A nanobody designed against a MoaD/ThiS family protein

The target is an Actinomycetes protein of the MoaD/ThiS family, a group of small, ubiquitin-like sulfur carriers. The site spans strand residues (including Trp11, Leu59, Arg64 and Leu80), helical residues (including Gly13, Glu15 and Arg55) and loops, one running from Pro81 to Ala84. All structures and outcomes here are computed, and no binding has been measured.

Target sequence: MDTTSVRVRYWAGAEAAAGVQTEDLDVSGANPVTVGHVRRAALAAHPTMGDVLARCSALADGRRLDDDAVVAEGVTVELLPPFAGG

Starting nanobody: QVQLVESGGGLVQAGGSLRLSCAASGSISSMLDLGWYRQAPGKQREVVATSTSDGRTYYADSVKGRFTISRDNDKNTVDLQMNNLKPEDTADYYCRALNLDEDDEIYEYWGQGTQVTVSS

Computed backbone of the complex, before any changes:
């Protein structure tokens, strides 16, 4: 039984587009699980997010992650739409 | 610390308009995102509209075409213009500011809220 899931949290405009603040996304079949797998699972759950989701930065444990970065079990992925630099 | 103070709530007839304003004690030009959220009795707080520092805006589906968020960095405010109000828009409305620290930790600051009641 493949039961792999990843907790995601949507911020700001990503939250508005998703219609939910947090959820567990099914990433079954991925080994290792990457940010790219999580982004694709989020899109499958929220097809209307398309452009917003593609432009989100992914953060975990205070670090920005590229799509090929591995997501460890139990780690929440934060999805933030682009902001102007701060 | 940023302090946020909402104003402009009140009682309004369905179909009417109301403008909420949120004044910040710190510069909003340094905030990555400013937004309006609402919470109706017995419901979870939900996003209504957000505005990024570079001018992008996002709206919940239920308010698109009726509500407009605007920032004024010179006046240090973020406003929500609410048109064609419906009874289901009745809620406490909260201003929220969002930023990241140098370690990419997310910070939120919330106002204490302003009540909007839309009577039919």
């Amino acid at each position: 039984m493949d039961t792999t899931s990843v907790r995601v949290r949507y911020w700001a405009g990503a939250e508005a587009a998703a219609g939910v603040q947090t959820e567990d996304l099914d990433v079954s079949g991925a080994n290792p699980v990457t940010v790219g797998h999580v982004r694709r699972a989020a899109l499958a759950a929220h097809p209307t997010m398309g452009d917003v989701l593609a432009r989100c930065s992914a953060l975990a444990d205070g670090r920005r992650l590229d799509d090929d970065a591995v997501v460890a079990e139990g780690v929440t992925v934060e999805l933030l739409p682009p902001f102007a630099g701060g | 610390q940023v302090q946020l103070v909402e104003s402009g709530g009140g009682l309004v007839q369905a179909g009417g308009s109301l403008r909420l304003s949120c004044a910040a004690s710190g510069s909003i030009s340094s905030m990555l995102d400013l937004g309006w959220y609402r919470q109706a009795p017995g419901k979870q707080r939900e996003v209504v509209a957000t505005s990024t520092s570079d001018g992008r805006t996002y709206y919940a589906d239920s308010v698109k075409g009726r509500f407009t968020i605007s920032r004024d960095n010179d006046k240090n405010t973020v406003d929500l213009q609410m048109n064609n109000l419906k009874p289901e828009d009745t809620a406490d409305y909260y201003c929220r500011a969002l930023n990241l620290d140098e370690d990419d930790e997310i910070y939120e600051y919330w106002g204490q809220g302003t009540q909007v009641t839309v009577s039919s």

Numbering is sequential along each chain and follows no antibody scheme. Residues belong to the binder unless assigned to the target. Each mutant is built on, and compared with, the best design so far, called the incumbent.

1. The mutant with phenylalanine in place of Leu32 (CDR1) and methionine in place of Arg96 (CDR3) is predicted to bind far less tightly than the starting design. Leu32 rests against target Phe83, while Arg96 only grazes target Ala12. The mutant cannot be placed reliably on the target, so the cost of the added ring cannot be separated from that of the lost charge.

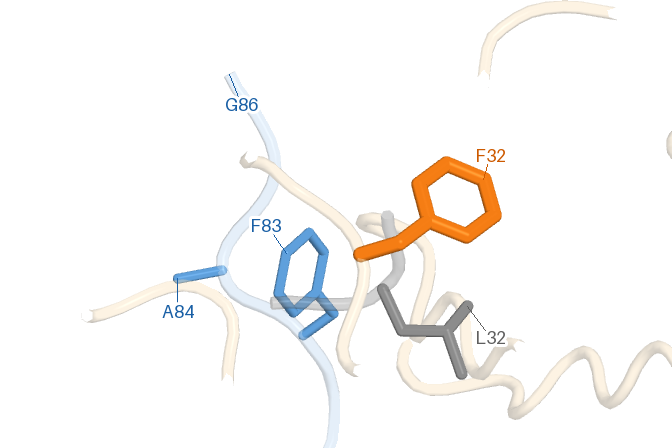
Phenylalanine in place of Leu32 near target Phe83, Ala84 and Gly86, with the old side chain gray, the new one orange and target residues blue. In every panel, a dashed line is a polar contact in that particular model; the text goes by what most predictions agree on, which may be fewer bonds.

2. Incorporating isoleucine in place of Leu98 (CDR3) is expected to reduce affinity sharply. The leucine lies against target Trp11 and Phe83, and without it no dependable pose emerges. Since the two side chains are isomers, shape probably matters here as well as hydrophobicity.

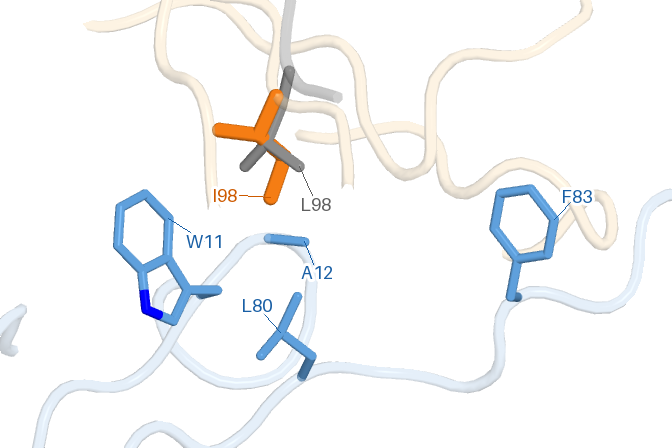
Isoleucine in place of Leu98, with target Trp11, Ala12, Leu80 and Phe83.

3. Tryptophan in place of Thr50 (CDR2) seems, by prediction, to diminish affinity greatly. The threonine sits against target Ala12, and the mutant's binding mode is uncertain. An indole ring is probably too large for so close an approach.

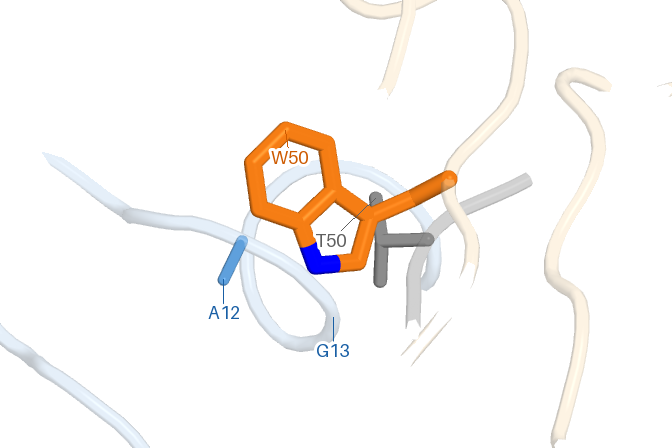
Tryptophan in place of Thr50, with target Ala12 and Gly13.

4. With isoleucine in place of Tyr59 (CDR2) and arginine in place of Leu98, affinity is estimated to be far lower than the incumbent's. Tyr59 only brushes target Ala16, whereas Leu98 meets target Trp11 and Phe83. No convincing complex forms. A charge in that nonpolar contact is the likelier cause, although neither replacement is tested alone.

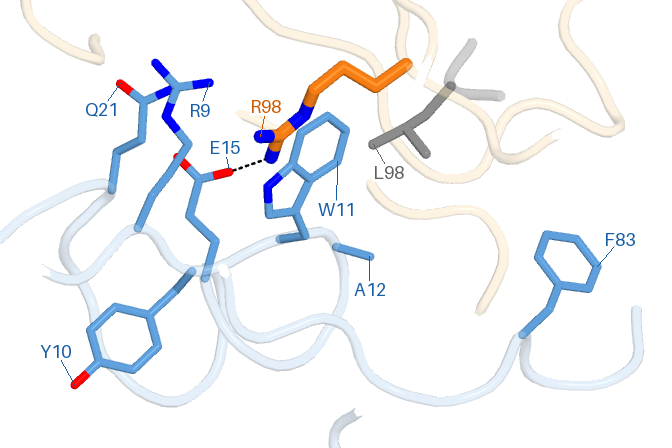
Arginine in place of Leu98, with target residues including Trp11, Glu15 and Phe83.

5. The mutant with glycine in place of Ser30, isoleucine in place of Leu32, serine in place of Asn99 and tyrosine in place of Asp104 is predicted to bind more tightly than the incumbent. Ile32 keeps target Phe83 and also reaches target Leu80. In CDR3, Tyr104 trades a salt bridge to target Arg64 for packing across target Leu59, Gly62, Arg63 and Arg64. Positions 30 and 99 make no lasting contact before or after.

Elsewhere, Asp54 and Leu100 gain contact with target Phe83 as Asp33 loses it, Leu100 leaves target Leu80, and Arg56 loses its hydrogen bond to the backbone of target Pro82. Broader packing plausibly outweighs the lost polar contacts, but no single replacement can be credited. All four are carried forward.

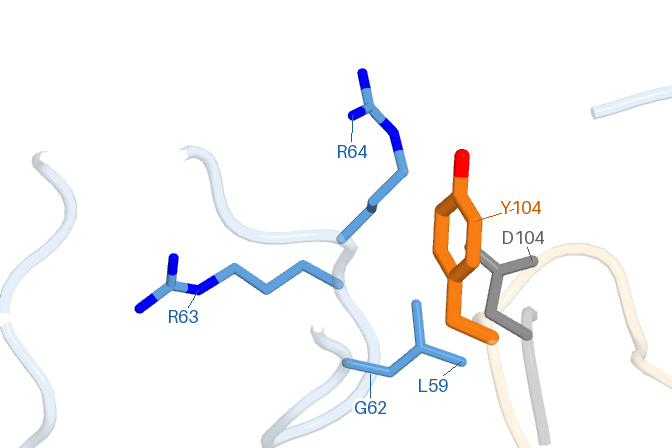
Tyrosine in place of Asp104, with target Leu59, Gly62, Arg63 and Arg64.

6. Incorporating isoleucine in place of Leu98 in this new background is expected to reduce affinity. Both side chains contact target Trp11, and the mutant even gains a salt bridge from Arg96 to target Glu15. The contacts do not explain the loss, though isoleucine's branch near the backbone may again fit less well.

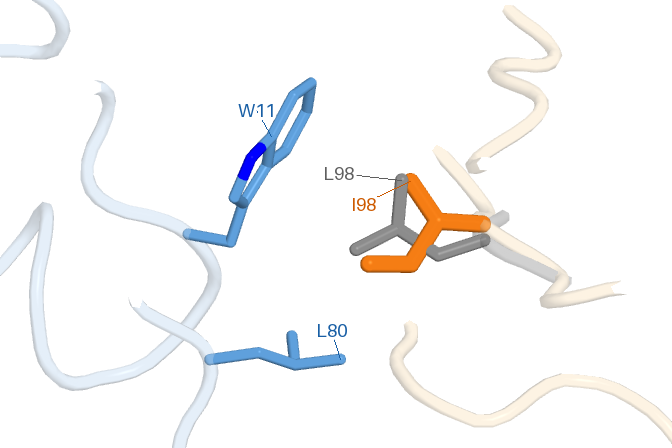
Isoleucine in place of Leu98, with target Trp11 and Leu80.

7. Valine in place of Thr50, arginine in place of Ser53, aspartate in place of Arg96 and phenylalanine in place of Ile106 together seem to diminish predicted affinity severely. In the incumbent, Thr50 meets target Ala12, Ser53 hydrogen-bonds to the backbone of target Ala84, and Ile106 lies on target Trp11, Leu59 and Glu78. Arg96 is peripheral. With several contacts disturbed and no reliable pose, the cause is unresolved.

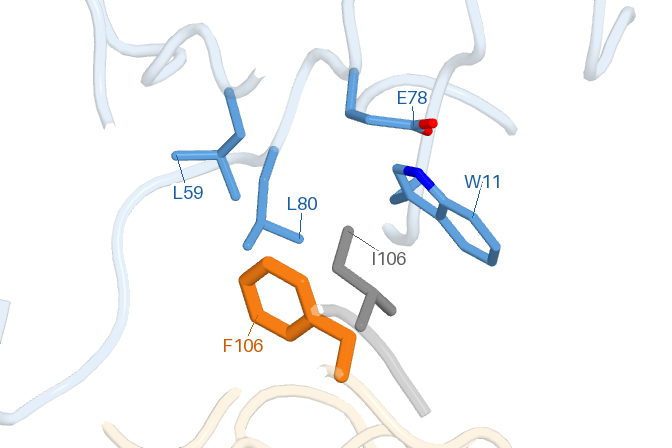
Phenylalanine in place of Ile106, laid onto the earlier design's pose, with target Trp11, Leu59, Glu78 and Leu80.

8. With methionine in place of Ile32, proline in place of Ser53, asparagine in place of Arg96 and tyrosine in place of Asp103, affinity is estimated to be lower than the incumbent's. Met32 loses target Leu80 and Phe83. Pro53 touches target Phe83 but cannot donate the serine's hydrogen bond to target Ala84. Positions 96 and 103 contribute little direct contact either way. Framework Tyr37 also releases target Glu15, and Asp54 leaves target Phe83. The losses at positions 32 and 53 are plausible causes, though neither is isolated.

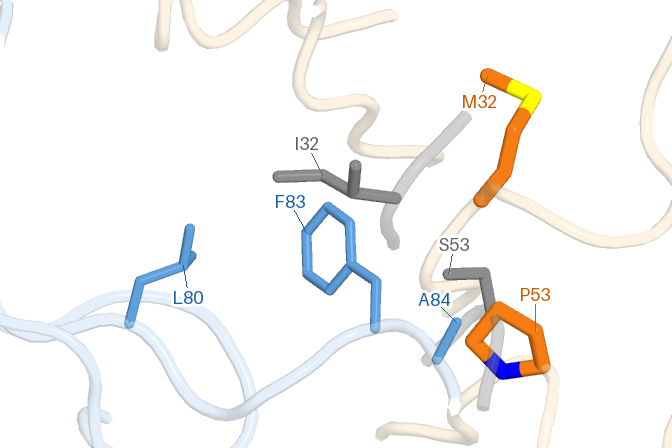
Methionine in place of Ile32 and proline in place of Ser53, with target Leu80, Phe83 and Ala84.

9. The mutant with leucine in place of Thr52, tyrosine in place of Asp54 and tryptophan in place of both Leu98 and Glu108 is predicted to bind far less tightly than the incumbent. The original CDR2 pair contacts target Phe83, and the CDR3 pair contacts target Trp11. Every replacement adds bulk, so crowding may be why no settled pose is found.

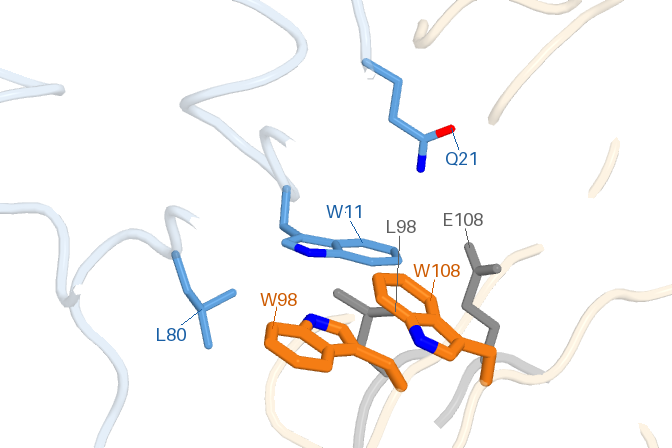
Tryptophan in place of Leu98 and Glu108, laid onto the earlier design's pose, with target Trp11, Gln21 and Leu80.

10. Incorporating valine in place of Thr52 is expected to reduce affinity. Both residues lie against target Phe83, so the contacts offer no explanation. Valine exchanges a hydroxyl for a methyl group, which suggests that this position prefers some polarity.

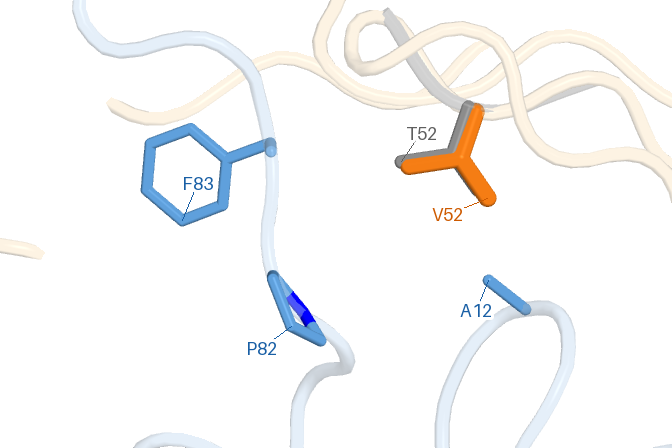
Valine in place of Thr52, with target Ala12, Pro82 and Phe83.

11. Tyrosine in place of Glu105 and threonine in place of Tyr107, both in CDR3, seem to enhance predicted affinity. Neither original residue holds a steady contact, nor does Thr107, but Tyr105 settles against target Gly62. Asp54 also gains contact with target Pro82, and Arg56 with target Arg55. A glycine leaves backbone exposed for a flat ring to cover, which may explain the gain, although the replacements are not separated. Both are retained.

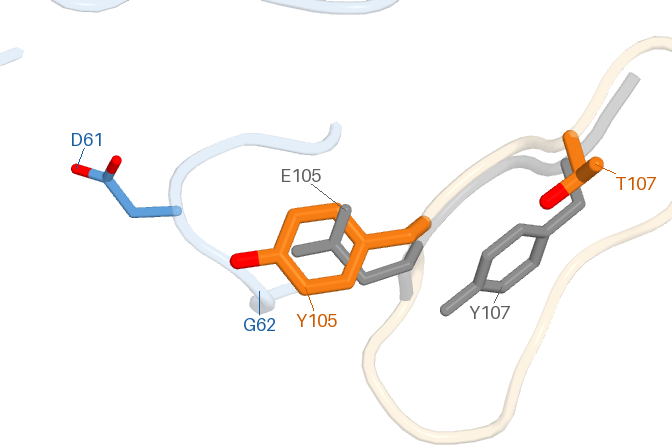
Tyrosine in place of Glu105 and threonine in place of Tyr107, with target Asp61 and Gly62.

12. With serine in place of Thr50, affinity is estimated to be far lower than the incumbent's. Removing one methyl group from the residue facing target Ala12 leaves no trustworthy pose. Taken with the tryptophan result, this suggests a narrow tolerance for size.

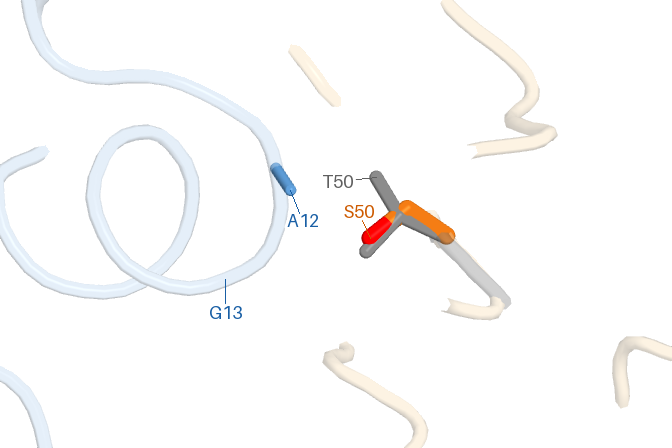
Serine in place of Thr50, laid onto the earlier design's pose, with target Ala12 and Gly13.

13. The mutant with arginine in place of Thr52, histidine in place of Arg96, glycine in place of Asp103 and aspartate in place of Ile106 is predicted to bind far less tightly than the incumbent. Its placement is uncertain. It puts charges where Thr52 meets target Phe83 and Ile106 meets target Trp11, and removes the arginine that in this incumbent forms a salt bridge with target Glu15. Any of these could contribute, while Asp103 has only marginal contacts to lose.

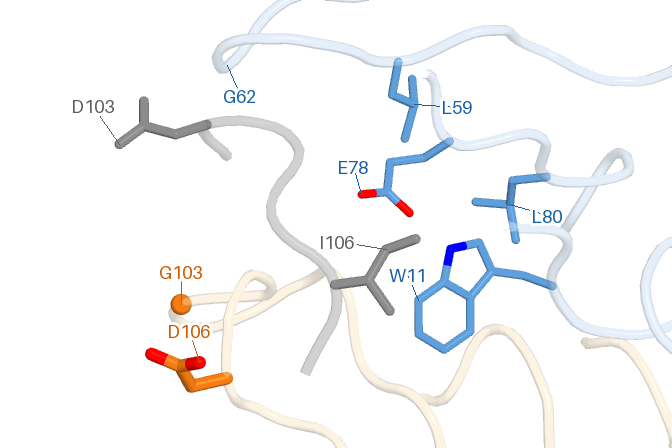
Aspartate in place of Ile106 and glycine in place of Asp103, laid onto the earlier design's pose, with target Trp11, Leu59, Gly62, Glu78 and Leu80.

14. Incorporating valine in place of Ile106 is expected to reduce affinity sharply. The pose shifts, and the valine meets target Leu80 where the isoleucine met target Trp11. Asp54 loses target Pro82, and Arg56 loses target Arg55. Isoleucine's extra carbon apparently helps hold the whole binder in position.

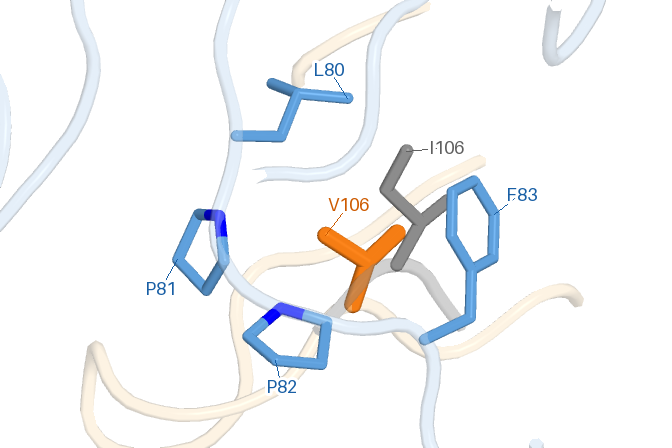
Valine in place of Ile106, with the old binder laid onto the new pose beside target Leu80, Pro81, Pro82 and Phe83.

15. Glutamate in place of Arg56 (CDR2) seems, by prediction, to diminish affinity. The arginine lies against target Arg55 despite their like charges, so a charge reversal might look attractive. However, Glu56 makes no persistent contact, and Asp54 loses target Pro82. The arginine's packing may be worth more than its repulsion costs.

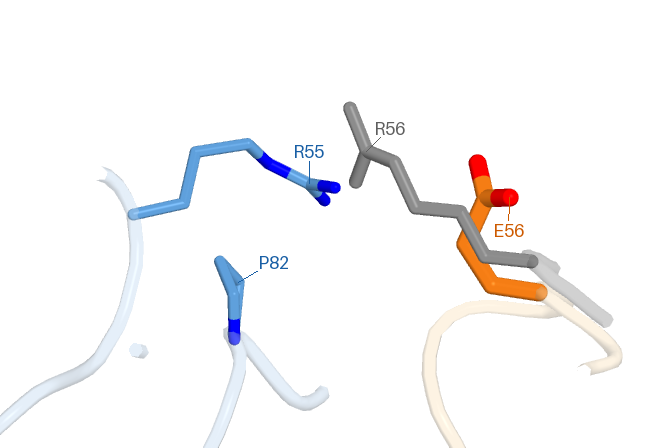
Glutamate in place of Arg56, with target Arg55 and Pro82.

16. With serine in place of Thr52, affinity is estimated to be higher than the incumbent's. The threonine's packing against target Phe83 gives way to a hydrogen bond with the backbone of target Pro82. Ile106 gains target Leu80, while Asp54 loses target Pro82. A small, unbranched side chain probably lets the hydroxyl reach the backbone, a reading consistent with the valine result. Ser52 is retained.

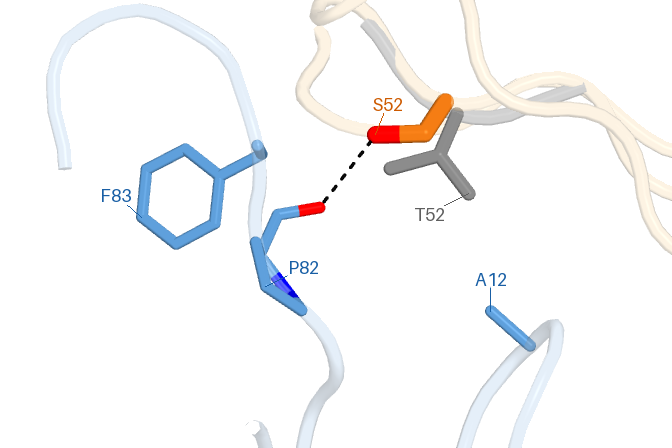
Serine in place of Thr52, with target Ala12, Pro82 and Phe83.

17. The mutant with tryptophan in place of Tyr58 (CDR2) and histidine in place of Asp103 is predicted to bind far less tightly than the incumbent. Tyr58 lies on target Gly13, whereas Asp103 only skims target Gly62 and Arg63. The mutant has no well-defined pose. The larger ring may not fit against the helix, but the histidine cannot be excluded as a cause.

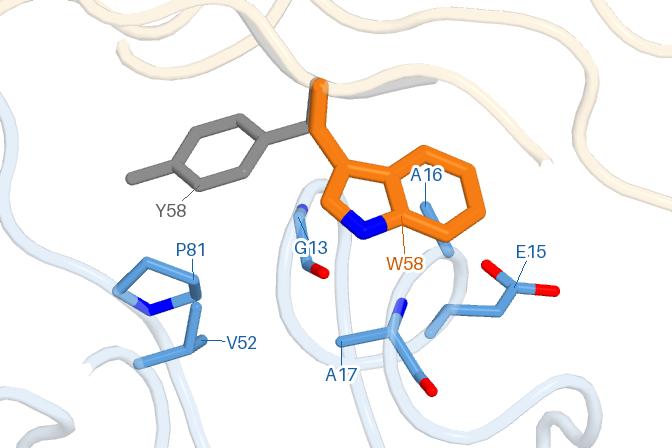
Tryptophan in place of Tyr58, laid onto the earlier design's pose, with target residues including Gly13, Val52 and Pro81.

18. Incorporating serine in place of Arg96 is expected to boost affinity. The arginine only grazes target Ala12 in this incumbent, and the serine makes no steady contact. In the framework, Tyr37 loses its hydrogen bond and packing with target Glu15, which instead hydrogen-bonds to the backbone of Val47. The benefit therefore appears indirect, perhaps a slight reseating of the framework. Other replacements of Arg96 came only in combinations, so they do not show whether serine is special. Ser96 is retained.

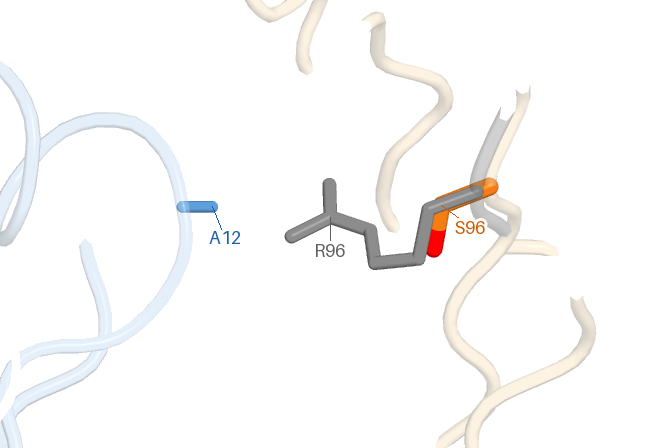
Serine in place of Arg96, with target Ala12.

Mutant 18 is the best design overall. It is predicted to bind far more tightly than the starting nanobody, with a confidently modelled interface, and carries Gly30, Ile32, Ser52, Ser96, Ser99, Tyr104, Tyr105 and Thr107.

Final sequence: QVQLVESGGGLVQAGGSLRLSCAASGSISGMIDLGWYRQAPGKQREVVATSSSDGRTYYADSVKGRFTISRDNDKNTVDLQMNNLKPEDTADYYCSALSLDEDYYITEYWGQGTQVTVSS

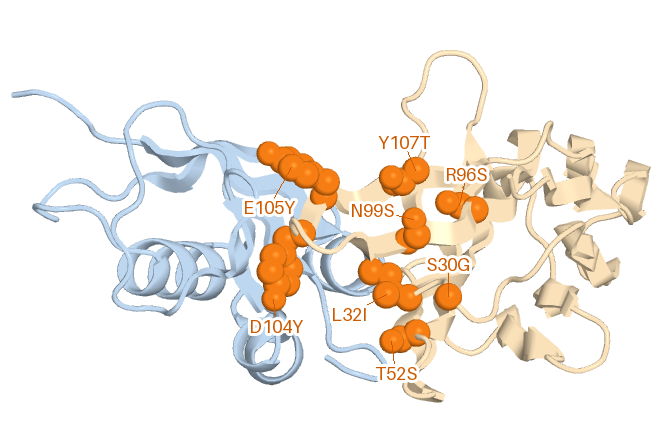
The final complex, with the target pale blue, the binder pale orange and side chains that differ from the start as orange spheres.

Against this target, the predictions favor closely fitted aliphatic side chains on the nonpolar patch: Leu98 on target Trp11, Ile106 on target Trp11, Leu59 and Leu80, and Ile32 and Leu100 around target Phe83. They favor threonine at position 50, against target Ala12 and Gly13, and serines at 52 and 53, whose hydroxyls suit the exposed backbone of target Pro82 and Ala84. Tyrosines at 104 and 105 cover the region around target Gly62, though each arrived with other replacements. At the margins, the favored design keeps Tyr58 on target Gly13, Arg56 near target Arg55 and Glu108 paired with target Arg9, and has a small serine at 96.

The predictions disfavor even conservative changes at positions 50, 98 and 106, loss of the hydroxyl at 52, and charge reversal at 56. Combinations that add bulk or charge against target Trp11 and Phe83 also fare poorly.